Mutating a nanobody against 4a-hydroxytetrahydrobiopterin dehydratase

The target is 4a-hydroxytetrahydrobiopterin dehydratase from Alphaproteobacteria: MDPICEACLETADPADQKDIDAFTASSKEWMLVVEDNTPKLTKVYKFANFEEAQDYTNKVSRLAEDVGHHPVIVLQWGSVQVTWWSHKIKNIHPLDLILAERCDLAYAETKQIQV

The starting binder is a nanobody (VHH): QVQLVETGGGLVQPGGSLRLSCAASGFTISPFIMGWARQVPGKGLEWVSYILPLGFARYQDSVKGRFTISRDNAKSTVYLQMNSLKPEDTAVYYCATIEVRASEPEVSVSWGQGTQVTVSS

Predicted structure:
């Protein structure tokens, strides 16, 4: 399915603050940060080595391509930082919360919990 | 204290349906990825489905279109609706929580006791 990316639209509505607050309260390693007046969700994932981190990065990249919405990914030896926000609205969209959860699933799958 | 209890298993004919329930006690499921895995006789444990807190679900290819996972966070309960059952679906089905953490273990799985599903004429 190739839906139009709502978070990519200038008129997309941002996520309600209550939903962002609930998300960060329950997903404790996701942090809300503000850069250049733009709220963003960021998390750092740890790995045994570069190859495992690269495998995770590829899963996140494929997810982003399938949805048509893309994060910033910083790949380093033993770690990956993933940051989600909607560029067009300079804010967090509900899709960013969904994709942040999908990133946690991708991490669990990289650690050998797969269907 | 912290417990996952599966119910709803049993004997069913091929083509039949069952609905598994997983009741959590001692914690709320709302922040967790919840899943179902099964132990097929003579084989290893395999993941069947998971559902994320906001509702995204993923399925093993062999059950897509036949099984539906759902969650009711208010009741701390996860369900697996199993339709069009086949003999190869015969297994002990386990409910699980999957927690992704910043500290070791970075992925933690907590299992229920299991419920038997038998699909046989």
């Amino acid at each position: 399915m190739d839906p139009i990316c709502e978070a990519c639209l200038e008129t997309a509505d941002p996520a309600d603050q209550k939903d962002i607050d609930a998300f960060t309260a329950s997903s404790k390693e996701w942090m809300l940060v503000v850069e250049d007046n733009t709220p963003k969700l960021t998390k750092v994932y740890k790995f045994a080595n570069f190859e495992e981190a690269q495998d995770y990065t590829n899963k996140v990249s494929r997810l982003a391509e399938d949805v048509g919405h893309h994060p910033v990914i910083v790949l380093q030896w033993g770690s990956v930082q993933v940051t989600w926000w909607s560029h067009k609205i300079k804010n967090i969209h509900p899709l960013d919360l969904i994709l942040a959860e999908r990133c946690d699933l991708a991490y669990a799958e990289t650690k050998q919990i797969q269907v | 204290q912290v417990q996952l209890v599966e119910t709803g298993g049993g004997l069913v004919q091929p083509g039949g349906s069952l609905r598994l329930s997983c009741a959590a006690s001692g914690f709320t499921i709302s922040p967790f990825i919840m899943g179902w895995a099964r132990q097929v006789p003579g084989k290893g444990l395999e993941w069947v489905s998971y559902i994320l807190p906001l509702g995204f679900a993923r399925y093993q290819d062999s059950v897509k279109g036949r099984f539906t996972i759902s969650r009711d966070n208010a009741k701390s309960t996860v369900y697996l609706q199993m339709n069009s059952l086949k003999p190869e679906d015969t297994a002990v089905y386990y409910c699980a929580t999957i927690e992704v953490r910043a500290s070791e273990p970075e992925v933690s799985v907590s299992w229920g006791q299991g419920t038997q599903v038998t699909v046989s004429s």

The site centers on a helical stretch of the target from L97 to K111. The binder's CDR2 loop lies along its earlier part, while CDR3 meets its later part and target E29. CDR1 touches target S26 and L105, and framework W47 rests on the target's tail, I113 to V115. Numbering is sequential along each chain and follows no antibody scheme.

All structures and binding effects here are computed, not measured. Each trial mutates the best design so far, called the parent sequence.

Trial 1. Binder L54 in CDR2 touches target L97, I98 and E101. In CDR3, E106 and V107 meet target Y107, and V107 also reaches A108 and K111. What does L54K/E106Y/V107Q do?

Prediction: Modelled affinity falls sharply, and no reliable pose emerges. Making two hydrophobic contacts polar may be responsible, but the three effects cannot be separated.

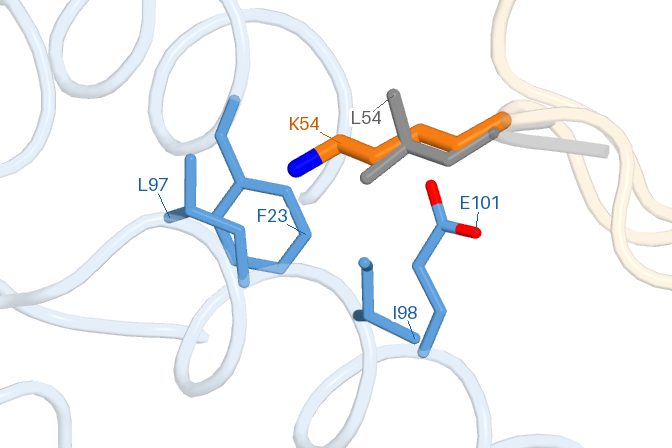
L54K is overlaid on the parent pose near target L97, I98 and E101, with the old side chain gray, the new one orange and target residues blue. Each close-up shows one of several predicted models, with close polar atoms joined by dashes; the description keeps to bonds found in a majority of the models.

Trial 2. Binder L52 in CDR2 sits against target E101, R102 and L105. How does L52K fare?

Prediction: It is expected to hurt greatly, and the binder's placement becomes uncertain. Leucine probably fits against target L105 and the nonpolar stems of the charged residues, where lysine's charge would be costly to bury.

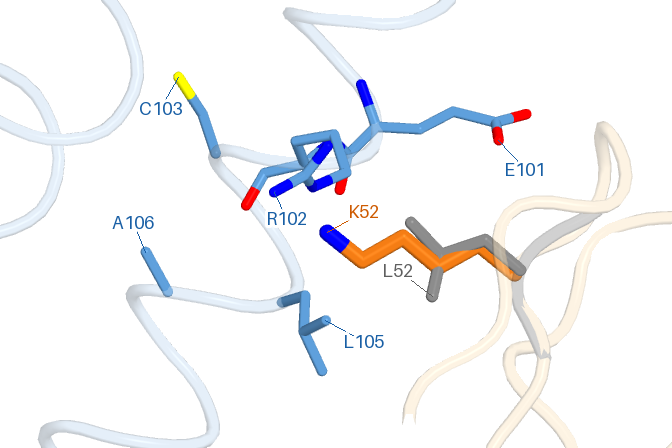
L52K is overlaid on the parent pose beside target E101, R102 and L105.

Trial 3. Binder R101 in CDR3 only grazes target E29. What follows from R101L?

Prediction: Computed affinity falls, with no dependable pose. The arginine may offer a loose attraction to target E29 or support the loop's shape, though so faint a contact settles neither idea.

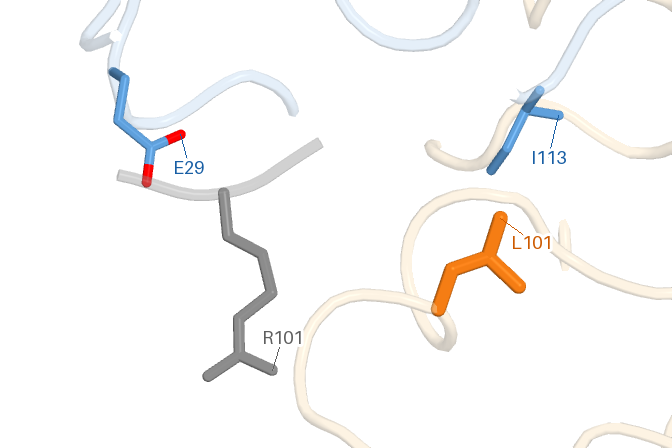
R101L is overlaid on the parent pose with target E29 and I113.

Trial 4. Binder R58 in CDR2 forms a salt bridge with target E109, touches V115 and lies near the target's positive R102. What is the effect of R58K?

Prediction: It is expected to enhance affinity, and K58 enters the parent sequence. Lysine keeps the salt bridge and touches target L105, while binder W47 and F56 lose contact with target I113 and L105, respectively. The close approach to target R102 disappears, so reduced repulsion is a plausible reason.

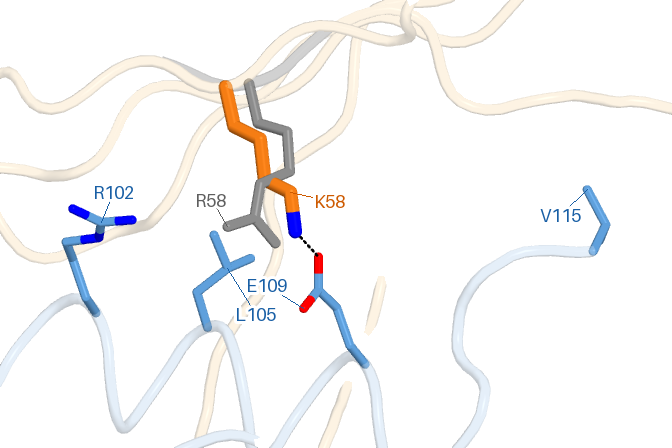
R58K is shown with target R102, L105, E109 and V115.

Trial 5. Binder L52 still contacts target E101, R102 and L105. What happens with L52E?

Prediction: The variant is far less likely to bind, by the model, and has no trustworthy pose. Since both charges fare badly here, the position seems to need a nonpolar side chain despite its charged neighbors.

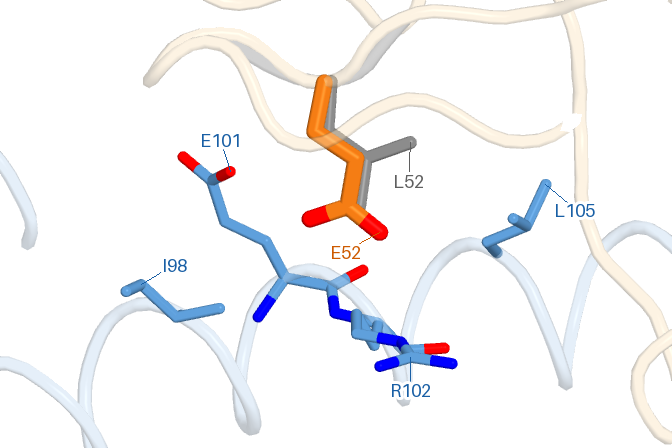
L52E is overlaid on the parent pose near target E101, R102 and L105.

Trial 6. Binder L54 nestles against target L97, I98 and E101, and its backbone hydrogen-bonds to E101. How does L54V compare?

Prediction: Modelled affinity drops steeply, leaving the pose unresolved. Valine is hydrophobic too, but it is shorter and branches next to the backbone, so it may fall short of the patch or distort the loop.

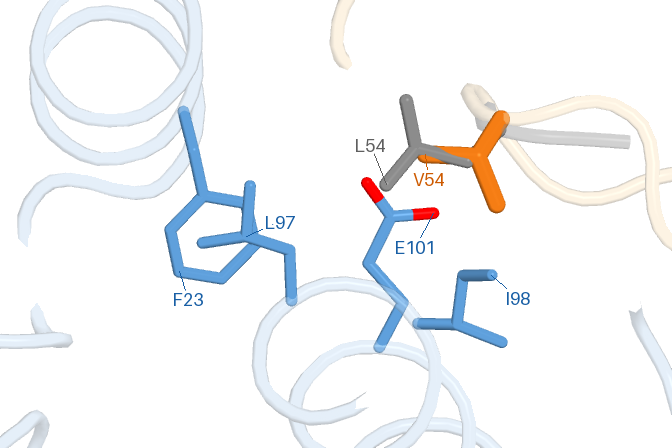
L54V appears beside target L97, I98 and E101.

Trial 7. Binder R101 has only its marginal contact with target E29. What does R101K do?

Prediction: It is expected to reduce affinity. Lysine still skims target E29, while binder W47 gains contacts with target I113 and V115, and binder F56 with target L105. These contacts do not explain the loss, but positive charge alone appears insufficient in this parent sequence.

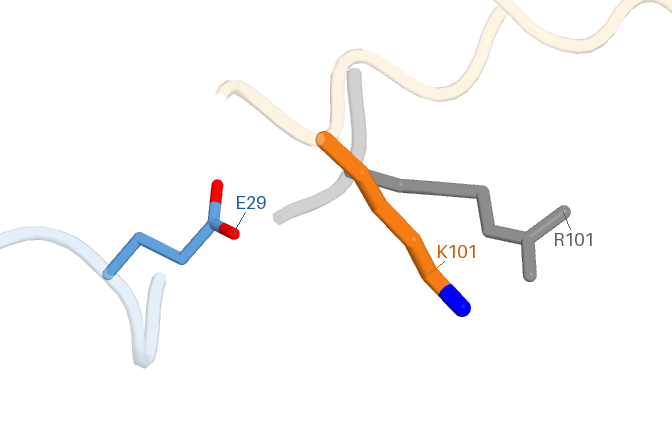
R101K is shown with target E29.

Trial 8. In CDR1, binder P31 brushes target S26 and binder I33 rests on target L105. V109 in CDR3 has no lasting target contact. What comes of P31R/I33L/V109I?

Prediction: Computed affinity falls a long way, and the complex cannot be placed reliably. Losing proline's rigidity or reshaping the contact with target L105 could matter, but no single mutation can be blamed.

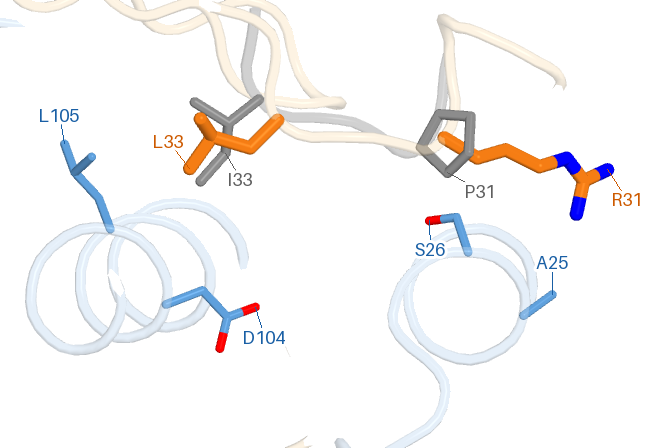
P31R and I33L are shown with target A25, S26, D104 and L105.

Trial 9. Binder Y50 in CDR2 touches target L105, binder L52 meets target E101, R102 and L105, and binder R101 grazes target E29. How does Y50F/L52F/R101A fare?

Prediction: It is expected to hurt severely, and no convincing pose results. A phenyl ring may crowd position 52, although the lost hydroxyl and the lost arginine are also candidates.

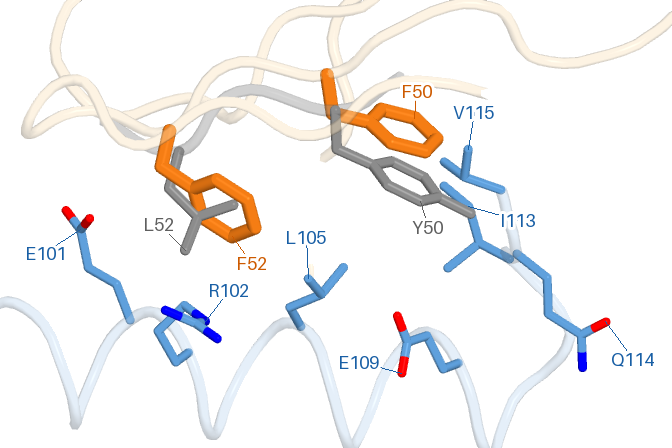
L52F and Y50F appear with target E101, R102, L105, E109 and V115.

Trial 10. Binder F56 in CDR2 lies against target R102. In CDR3, R101 skims target E29, while A102 touches it and makes a backbone hydrogen bond to it. What follows from F56Q/R101H/A102Y?

Prediction: By the model, binding is much less likely, and the pose is uncertain. Tyrosine may be too bulky for the alanine's place, but the other mutations could contribute.

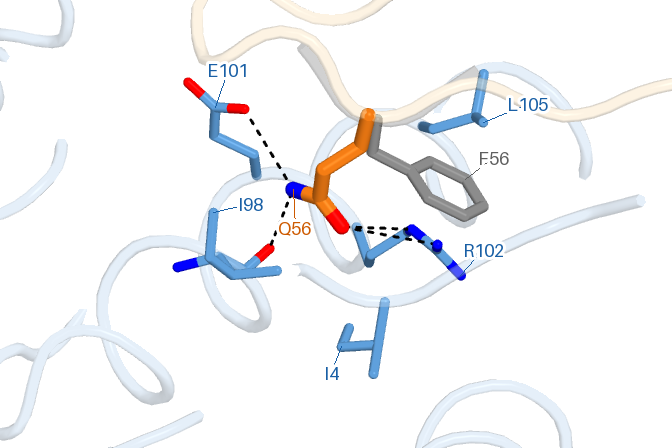
F56Q is shown near target I98, E101, R102 and L105.

Trial 11. Binder P105 in CDR3 makes no persistent contact with the target. What is the effect of P105N?

Prediction: Modelled affinity rises sharply, and N105 joins the parent sequence. Asparagine lies against target K46 and F47 and hydrogen-bonds to K111. Elsewhere, binder W47 gains contacts with target I113 and V115, and binder Y50 hydrogen-bonds to target E109, while binder P53, A102 and E106 each lose a packing contact. Removing proline probably lets the loop settle where the new amide can reach a partner.

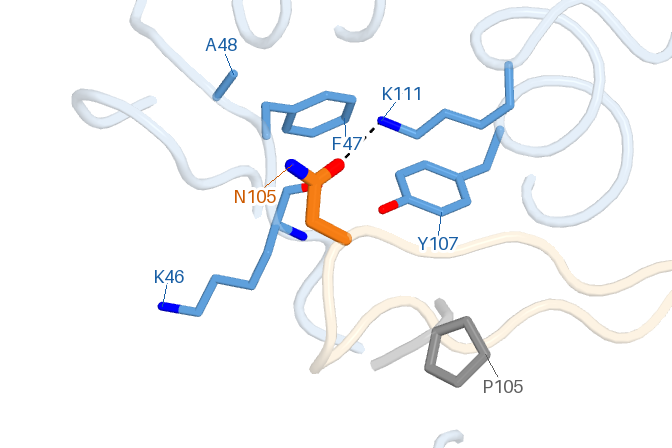
P105N is shown with target K46, F47 and K111, the old binder overlaid on the new pose.

Trial 12. Binder P31 now rests against target S26. What does P31V do?

Prediction: It is expected to reduce affinity greatly, with no well-defined pose. Valine is similar in size, which suggests that this proline matters by holding CDR1 in shape.

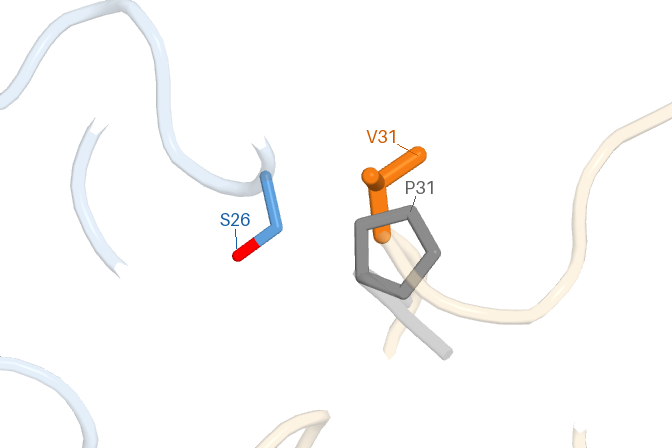
P31V appears beside target S26.

Trial 13. Binder Y50 touches target L105, Q114 and V115 and hydrogen-bonds to E109. In CDR3, S103 hydrogen-bonds to target E29 through both backbone and side chain, while E104 has no stable contact. How does Y50V/S103E/E104Q compare?

Prediction: It is expected to help, and all three mutations enter the parent sequence. V50 keeps target L105 and V115, E103 keeps the backbone bond to target E29, and Q104 brushes that residue. Binder P53 regains target E101 and binder N105 adds a hydrogen bond to target Y107, while binder V107 loses target I113. A better overall fit may outweigh the two lost side-chain hydrogen bonds, but the credit belongs to the set.

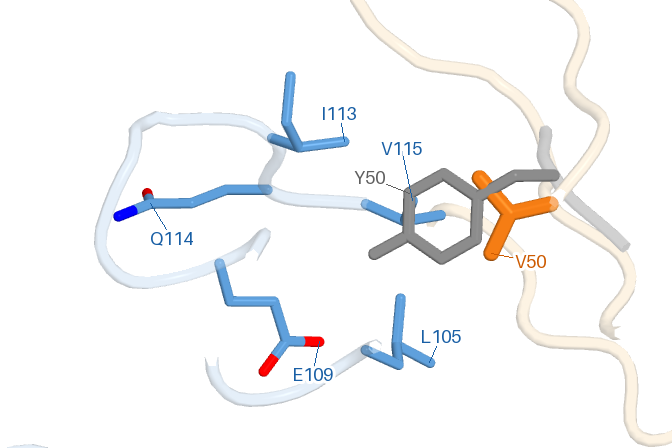
Y50V is shown with target L105, E109, Q114 and V115.

Trial 14. Binder P53 in CDR2 touches target E101. In CDR3, I98 meets target I113, and R101 grazes target E29 and Y107. What comes of P53R/I98W/R101M?

Prediction: Computed affinity falls. Yet R53 forms salt bridges with target E101 and D104 and a hydrogen bond to S27, and W98 spreads over target L105, A108, I113 and V115. M101 skims target E29. The richer contacts do not explain the result, which might reflect loop strain or the loss of binder R101.

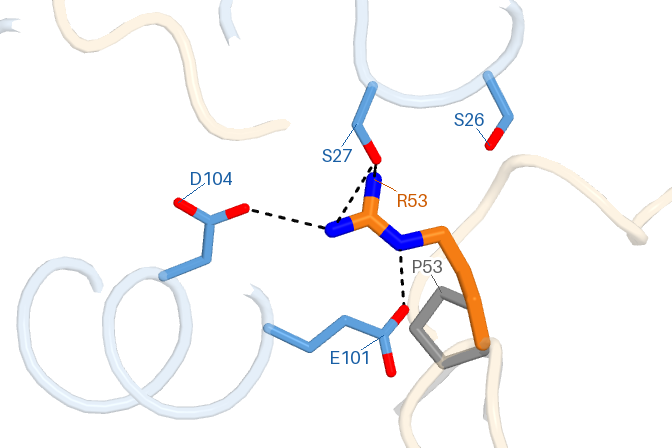
P53R appears with target S26, S27, E101 and D104.

Trial 15. Binder F56 lies against target R102 and L105. What happens with F56E?

Prediction: Modelled affinity is about unchanged, and the parent sequence keeps F56. Glutamate stays against target R102 and forms a salt bridge with it but no longer reaches L105, and binder L54 loses target I98. The charge pair may roughly repay the lost packing.

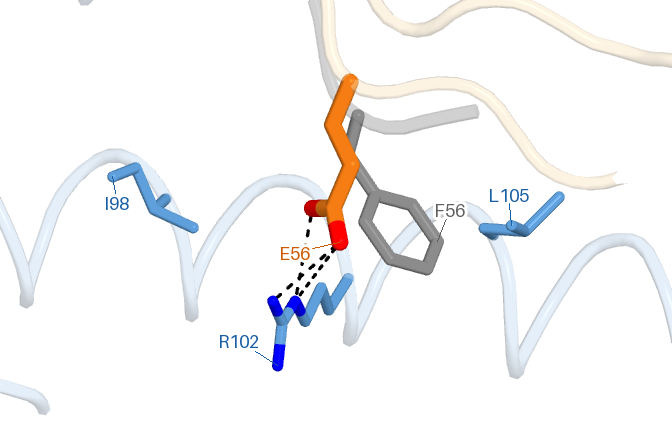
F56E is shown with target I98, R102 and L105.

Trial 16. Binder R101 lightly touches target E29 and Y107. What does R101K do in this parent sequence?

Prediction: It is expected to make little difference, and R101 stays. Lysine makes the same faint contacts. The same mutation is unfavorable in trial 7, so its effect seems to depend on the surrounding sequence, perhaps the altered CDR3.

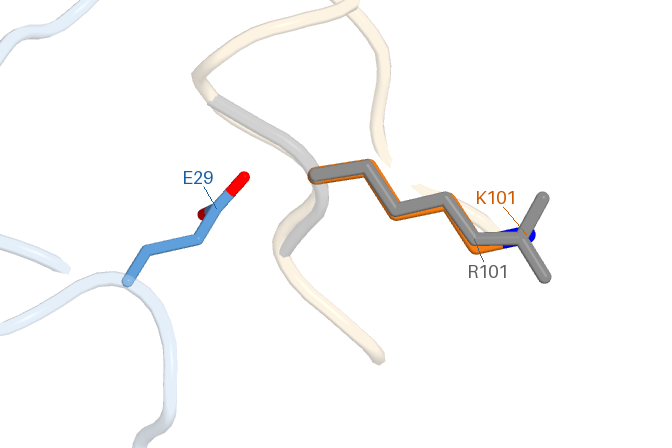
R101K appears beside target E29.

The best design overall comes from trial 13 and carries Y50V/R58K/S103E/E104Q/P105N. Its interface is modelled with confidence, and its predicted affinity is far above that of the start.

Its sequence is: QVQLVETGGGLVQPGGSLRLSCAASGFTISPFIMGWARQVPGKGLEWVSVILPLGFAKYQDSVKGRFTISRDNAKSTVYLQMNSLKPEDTAVYYCATIEVRAEQNEVSVSWGQGTQVTVSS

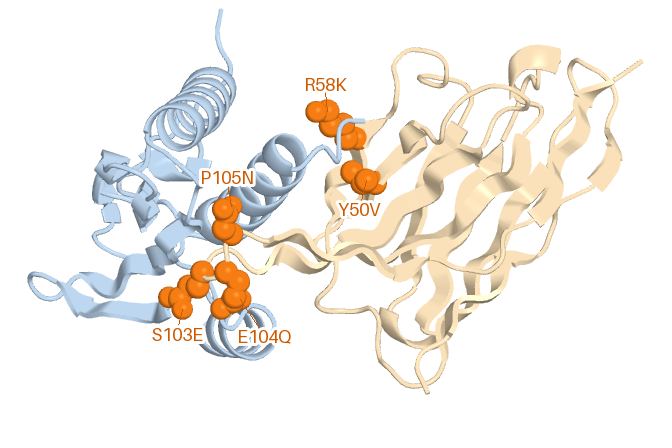
The final complex is shown with the target pale blue, the binder pale orange and the side chains that differ from the start as orange spheres.

Against this target, the predictions favor closely fitted nonpolar side chains along the helix. Binder L52 and L54 cover the region from target L97 to L105, and P31 appears to support CDR1 beside target S26. Binder I33, W47, V50, I98, V100 and V107 extend the packing along the helix and tail, though none is tested alone. At binder position 58, lysine is preferred to arginine as the partner for target E109, while position 56 accepts either phenylalanine or glutamate against target R102.

In CDR3, the predictions most clearly favor asparagine over proline at position 105, where a small polar side chain reaches target K46, F47, Y107 and K111. The backbone of binder positions 102 and 103 holds target E29, and no replacement tried improves on binder R101. The changes to avoid are a charge at binder position 52, valine at 31 or 54, and leucine at 101. Neither a conservative substitution nor a gain in contacts is enough to ensure that predicted affinity holds.